The binder covered a stretch of β-sheet and neighbouring loops on small ribosomal subunit protein bS6 from Thermus thermophilus, a surface where hydrophobic side chains lay among arginines and lysines. All structures here, and all gains, losses and ties, were computed rather than measured.

Target sequence: MRRYEVNIVLNPNLDQSQLALEKEIIQRALENYGARVEKVEELGLRRLAYPIAKDPQGYFLWYQVEMPEDRVNDLARELRIRDNVRRVMVVKSQEPFLANA

Starting minibinder, 85 residues: SYNKYVLVSVNGEDPVFYAVDSPELNIDDVKFGDIIDLRVYFMDDDGLWSAVDGTIDLKDSPTGTVKAVDDDGNELTITVTAEEQ

Here is the predicted structure of the unmutated complex.
């Protein structure tokens, strides 16, 4: 079991019921791969542009989890299957960003 | 196509994401005396990411710079410049 950050960028044009469905599917995938969710941040709509003006927007979700390290690549692959998932970034993490700042 | 991301927190506030595809990131929406905490993400060969933390303190200077480097030699130079009051 190791700690990871799972960053997910969704289609920015989902309505509330579509967004709720995608979040439910993500939660089930995390559970199926043995992830224990420690923290969730729903960051919302963000531009991806600086310093170059290429501006794909996305709906950002951030999960901090503990999970088996040998399942991480399969989890990332599973999360990318959905058409509404634009990007998945799984990061090795030692400590939460700004946990005690 | 982005191979770098940065979380930027000013004075401990909720972070903002930047997507970066250049060797430099310049931030100027800050004030003299701000403390900027940074987490820089670099994509590794296997599609996992690693993180490097940094801090810029503008207490004694209107400009601060940090160079984030991962174990693979990926680099990002971040410069923060305060506007006048």
């Amino acid at each position: 079991m190791r700690r990871y950050e799972v960053n997910i960028v969704l289609n920015p044009n989902l309505d509330q019921s579509q967004l709720a469905l995608e979040k439910e599917i993500i939660q089930r995938a995390l559970e199926n791969y043995g992830a224990r969710v420690e923290k969730v941040e729903e960051l919302g709509l963000r531009r991806l542009a600086y310093p170059i003006a290429k501006d794909p927007q996305g709906y950002f979700l951030w999960y901090q989890v503990e999970m088996p390290e040998d399942r991480v690549n399969d989890l990332a692959r599973e999360l990318r299957i959905r058409d509404n998932v634009r990007r998945v970034m799984v990061v090795k993490s030692q400590e939460p960003f700004l946990a005690n700042a | 196509s982005y191979n770098k991301y940065v979380l930027v927190s000013v004075n401990g506030e909720d972070p903002v994401f930047y997507a970066v595809d250049s060797p430099e990131l310049n931030i100027d929406d800050v004030k003299f005396g701000d403390i900027i905490d940074l987490r820089v993400y670099f994509m590794d060969d296997d599609g996992l990411w690693s993180a490097v933390d940094g801090t810029i303190d503008l207490k004694d200077s209107p400009t601060g710079t940090v160079k984030a480097v991962d174990d693979d030699g990926n680099e990002l130079t971040i410069t923060v410049t305060a506007e006048e009051q």

At the start, binder Trp49 lay against target Met89, Val90 and Val91, pairing its backbone with those of Val90 and Lys92. Binder Tyr41 and Leu48 shared this patch. Elsewhere, binder Tyr5 hydrogen-bonded to target Arg87, binder Phe17 met target Phe60, and several binder side chains gathered around target Phe97. Each variant was made from the best design so far, called the template.

## Variant 1: Tyr2, Asn26 and Leu38

With glutamine in place of Tyr2, tyrosine in place of Asn26 and arginine in place of Leu38, the predicted interface was likely worse than the template's. Binder Tyr2 and Leu38 had only grazed target Lys54 and Phe97, respectively, and Asn26 had no lasting partner. The variant could not be placed reliably, and no single replacement could be blamed.

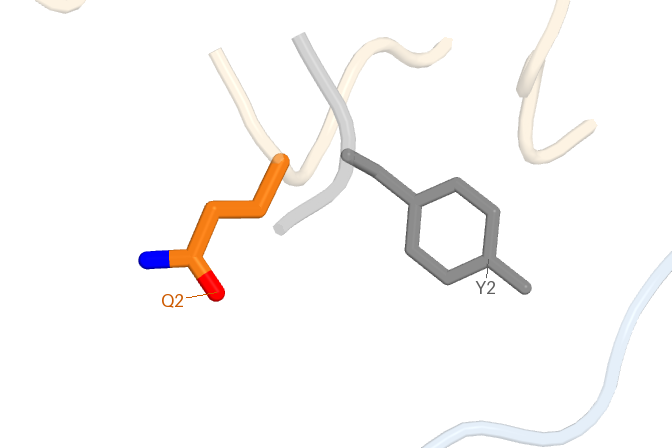
Glutamine (orange) in place of Tyr2 (gray), with the old binder laid onto the new pose; target residues, blue elsewhere, were too distant to draw. Dashes in these pictures mark polar contacts in a single prediction; the text goes by what most predictions agree on, which may be fewer bonds.

## Variant 2: Leu48

With arginine in place of Leu48, predicted binding was about preserved, and the template stayed. The leucine had rested on target Val90, whereas arginine only brushed target Asn73. Binder Trp49 lost its backbone pairing, while binder Phe17 gained a backbone hydrogen bond to target Arg47, perhaps in compensation.

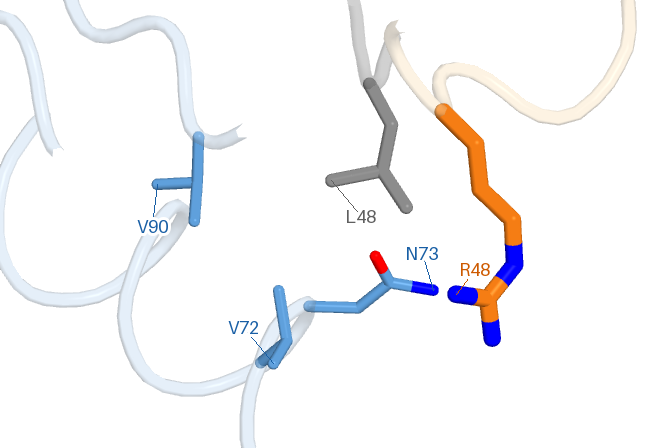
Arginine in place of binder Leu48, with target Val72, Asn73 and Val90.

## Variant 3: Asp44

The modelled interface with tryptophan in place of Asp44 was plausibly as stable as before, and the replacement was not kept. Aspartate had made only glancing contact with target Lys92. The new pose was too uncertain to explain the tie.

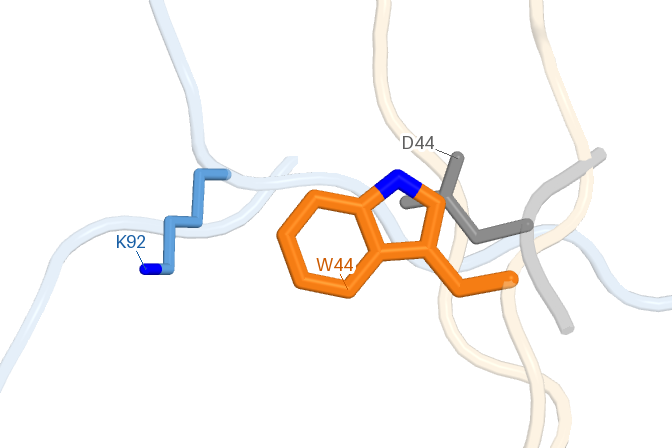
Tryptophan in place of Asp44, with target Lys92.

## Variant 4: Tyr5, Phe17 and Met43

With arginine in place of Tyr5, tyrosine in place of Phe17 and lysine in place of Met43, the predicted interface was likely better, and all three entered the template.

Binder Tyr17 kept the contact with target Phe60, added target Leu48 and formed backbone hydrogen bonds with target Arg47 and Ala49. Binder Arg5 still touched target Met89, but traded a hydrogen bond with target Arg87 for a close approach of like charges. Position 43 had no steady contact either way. Binder Asp46 also gained a salt bridge to target Lys92, and binder Leu48 reached target Val72. The added backbone pairing may have helped, but the replacements' effects could not be separated.

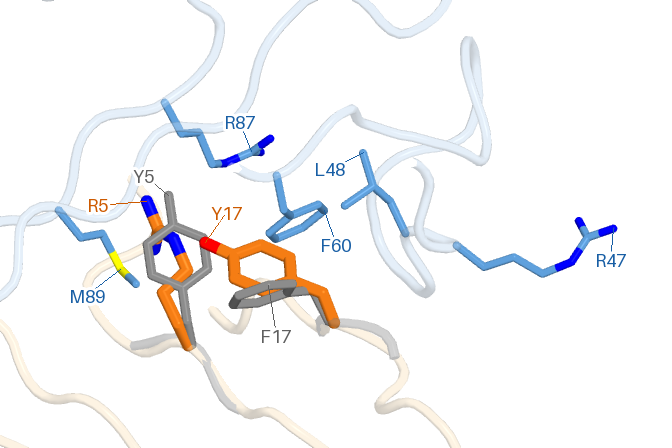
Tyrosine in place of Phe17 and arginine in place of Tyr5, with the old binder superposed and target Arg47, Leu48, Phe60, Arg87 and Met89.

## Variant 5: Tyr17, Ala19 and Trp49

Glutamate in place of Tyr17, valine in place of Ala19 and tyrosine in place of Trp49 roughly preserved predicted binding, and none was retained.

Binder Glu17 gave up the ring's packing and the backbone bond to target Arg47, but formed a salt bridge with target Arg87. Binder Val19 bonded to the backbone of target Ala49 and leaned on Tyr50. The smaller ring of binder Tyr49 lost its packing against target Val90, though the backbone pairing held, and binder Asp46 lost its bonds to target Asn73 and Lys92. Gains and losses may have cancelled.

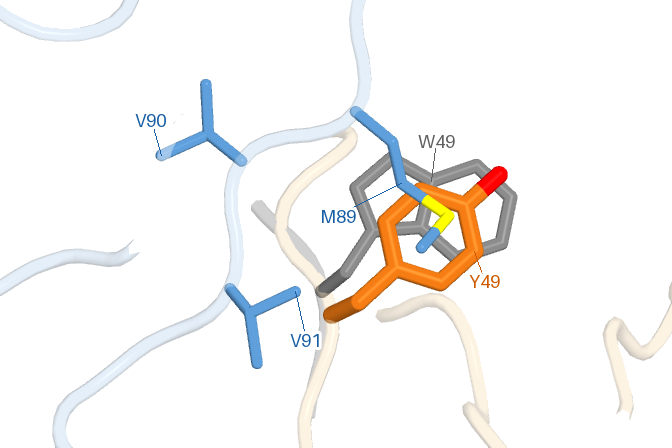
Tyrosine in place of Trp49, with target Met89, Val90 and Val91.

## Variant 6: Val20

The modelled interface with threonine in place of Val20 was plausibly a little more stable, and this became the template. Neither side chain touched the target consistently. A salt bridge appeared between binder Asp29 and target Arg47, so the slight benefit may have been indirect.

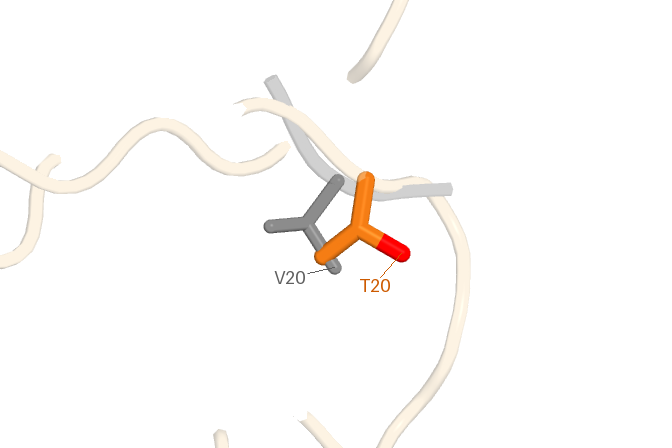
Threonine in place of Val20, with no target residue near enough to draw.

## Variant 7: Ala19

With threonine in place of Ala19, the predicted interface was likely equal to the template's, so alanine stayed. Both residues merely skimmed target Tyr50. Binder Ser1 gained a hydrogen bond to target Arg87 while the binder's Asp29 salt bridge disappeared, possibly an even exchange.

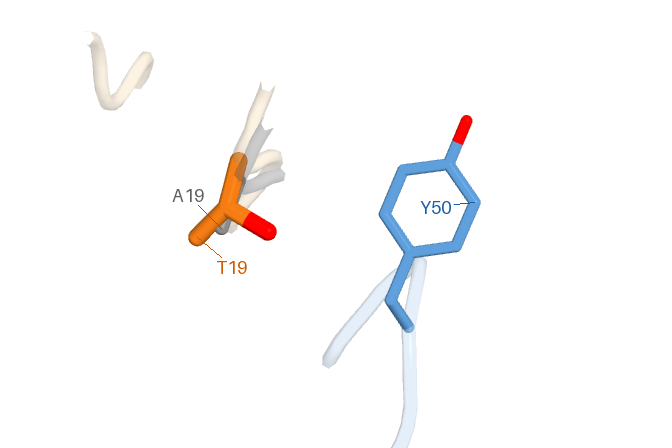
Threonine in place of Ala19, with target Tyr50.

## Variant 8: Leu7

Alanine in place of Leu7 enhanced predicted binding and was carried forward. Leucine had lain against target Phe97, whereas alanine had no steady partner. Binder Tyr17 shifted its packing from target Leu48 to Arg46, and binder Arg5 left target Met89. Less bulk may have let the binder settle differently, but the contacts did not clearly explain the gain.

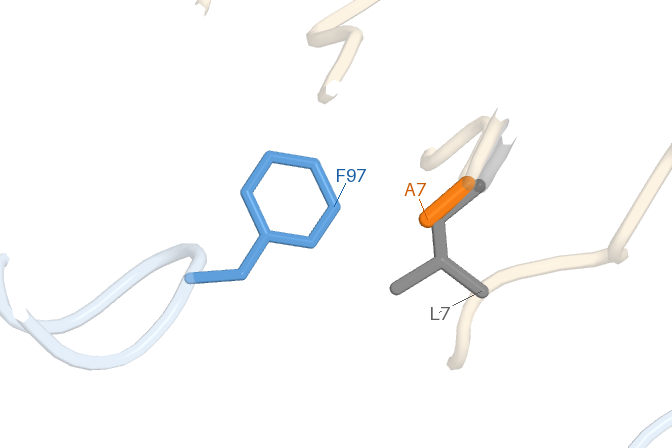
Alanine in place of Leu7, with target Phe97.

## Variant 9: Asp14

The modelled interface with glutamine in place of Asp14 was plausibly less stable, so aspartate remained. In this binder loop, aspartate had both touched target Arg46 and formed a salt bridge with it. Neutral glutamine kept the touch without the bridge, suggesting that the charge mattered. Binder Leu48 also lost contact with target Val72.

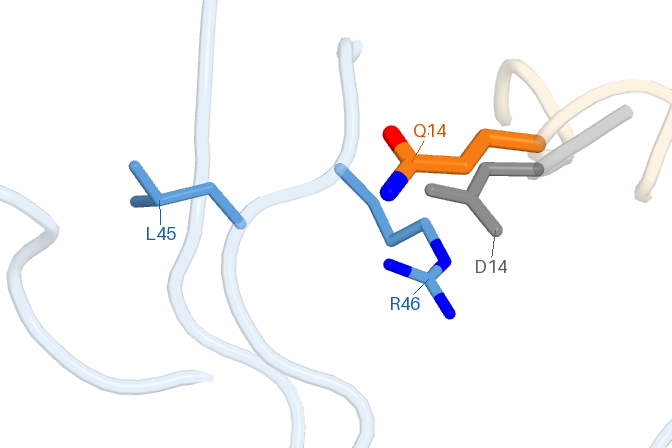
Glutamine in place of Asp14, with target Leu45 and Arg46.

## Variant 10: Arg5

With tyrosine in place of Arg5, the predicted interface likely matched the template's, and arginine stayed. The restored tyrosine removed the like-charge encounter with target Arg87, hydrogen-bonded to it, and also lay against target Tyr50 and Met89. These seemingly friendlier contacts brought no clear gain, but the tie suggested that arginine was dispensable in this template.

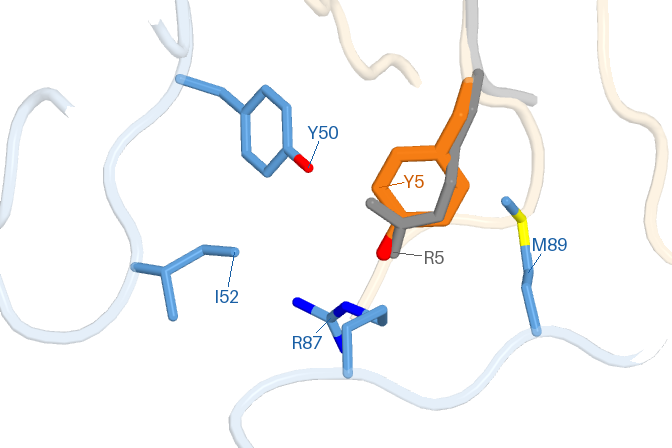
Tyrosine in place of Arg5, with target Tyr50, Ile52, Arg87 and Met89.

## Variant 11: Glu75

Threonine in place of Glu75 left predicted binding essentially unchanged and was not adopted. Neither residue, on the binder's seventh strand, engaged the target steadily, which fitted the neutral result.

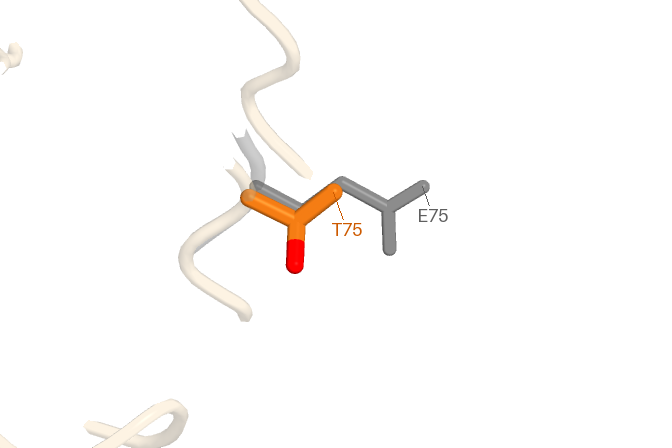
Threonine in place of Glu75, with no target residue close enough to show.

## Variant 12: Leu48

The modelled interface with glutamate in place of Leu48 was plausibly far less stable, and the template stood. On the binder's fifth strand, leucine had nestled against target Val72, Val90 and Lys92. With glutamate, no dependable pose emerged.

Burying a carboxylate beside valines would probably be costly, since it must shed water. Arginine had been tolerated here in an earlier template, perhaps because its longer side chain could carry its charge clear of the patch.

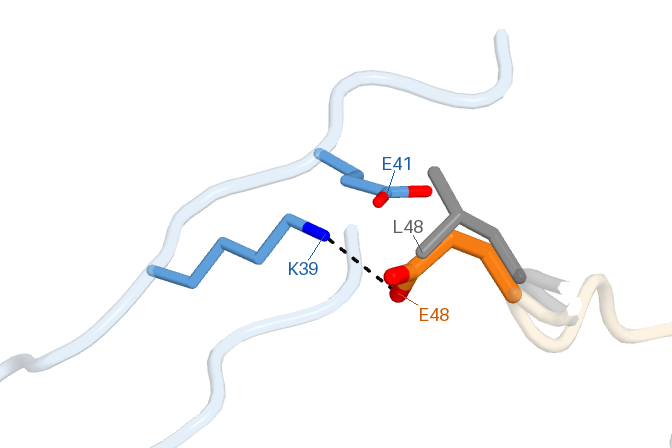
Glutamate in place of binder Leu48, with the old binder laid onto the new pose and target Lys39 and Glu41.

## Variant 13: Ala51

With histidine in place of Ala51, the predicted interface was likely worse, and the variant was dropped. Alanine had lightly touched target Val91 and Gln94; histidine grazed only Val91, and binder Arg5 lost its packing against target Arg87. The larger ring may have fitted poorly, although contacts gained elsewhere left the cause unclear.

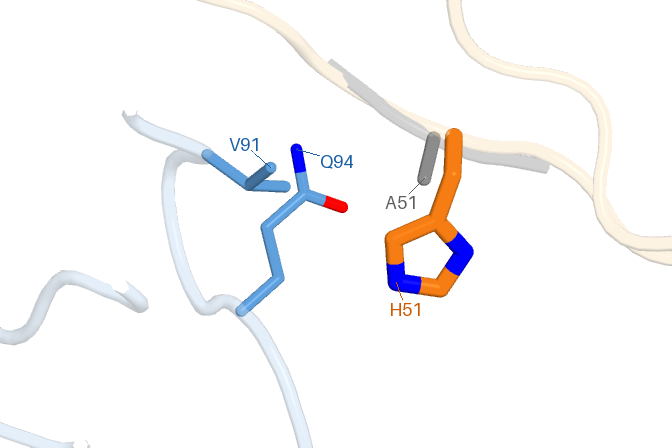
Histidine in place of Ala51, with target Val91 and Gln94.

## Variant 14: Tyr17

Glutamate in place of Tyr17, this time alone, about preserved predicted binding, and tyrosine was retained. The pose shifted, and position 17 lost its packing against target Arg46 and Phe60 and its backbone bond to Arg47. Glutamate kept the backbone bond to target Ala49, hydrogen-bonded to target Tyr50 and formed a salt bridge with target Arg87. Polar contacts apparently stood in for aromatic packing.

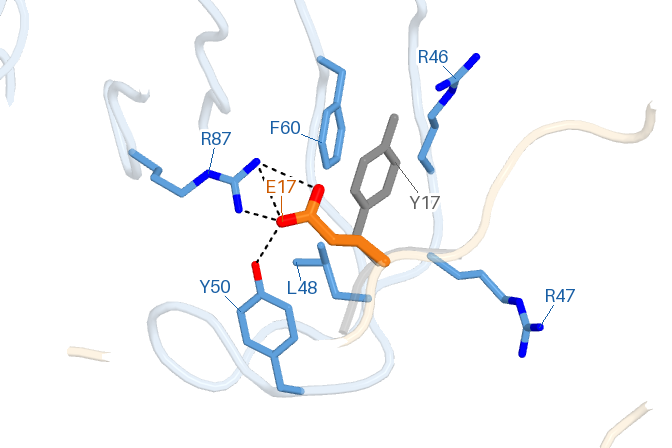
Glutamate in place of Tyr17, with target Arg46, Arg47, Leu48, Tyr50, Phe60 and Arg87.

## The resulting design

The best design was variant 8, carrying Arg5, Ala7, Tyr17, Thr20 and Lys43. It was predicted to be far better than the start, with moderate confidence in its modelled interface.

Final sequence: SYNKRVAVSVNGEDPVYYATDSPELNIDDVKFGDIIDLRVYFKDDDGLWSAVDGTIDLKDSPTGTVKAVDDDGNELTITVTAEEQ

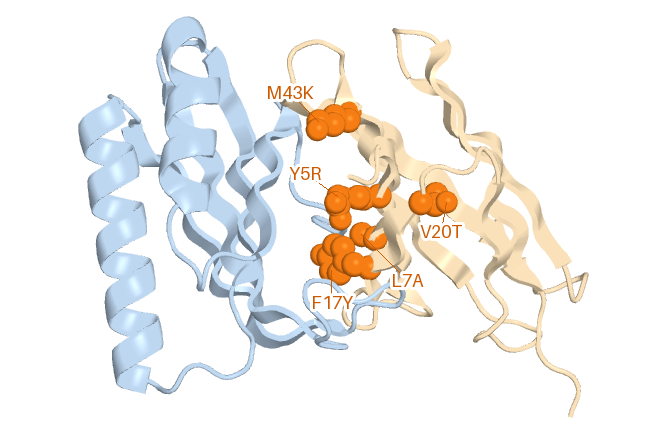
The final complex, with the target pale blue, the binder pale orange and side chains that differed from the start as orange spheres.

The predictions favored backbone pairing at two sites: binder position 49 with target Val90 and Lys92, and binder position 17 with target Arg47 and Ala49. At the first, aromatic residues at binder positions 41 and 49 and leucine at 48 covered the hydrophobic patch around target Met89 to Val91. At the second, either tyrosine packing or glutamate's polar contacts served.

Around these sites, the favored design set acidic side chains against basic ones: binder Asp14 with target Arg46, Asp29 with target Arg47, and Asp44 and Asp46 with target Lys92. Of these pairs, the first had the most direct support. The predictions also preferred alanine to leucine at binder position 7, slightly preferred threonine to valine at 20, and accepted arginine or tyrosine at 5. They argued against neutralizing binder Asp14, against histidine at 51 and, most strongly, against glutamate at 48.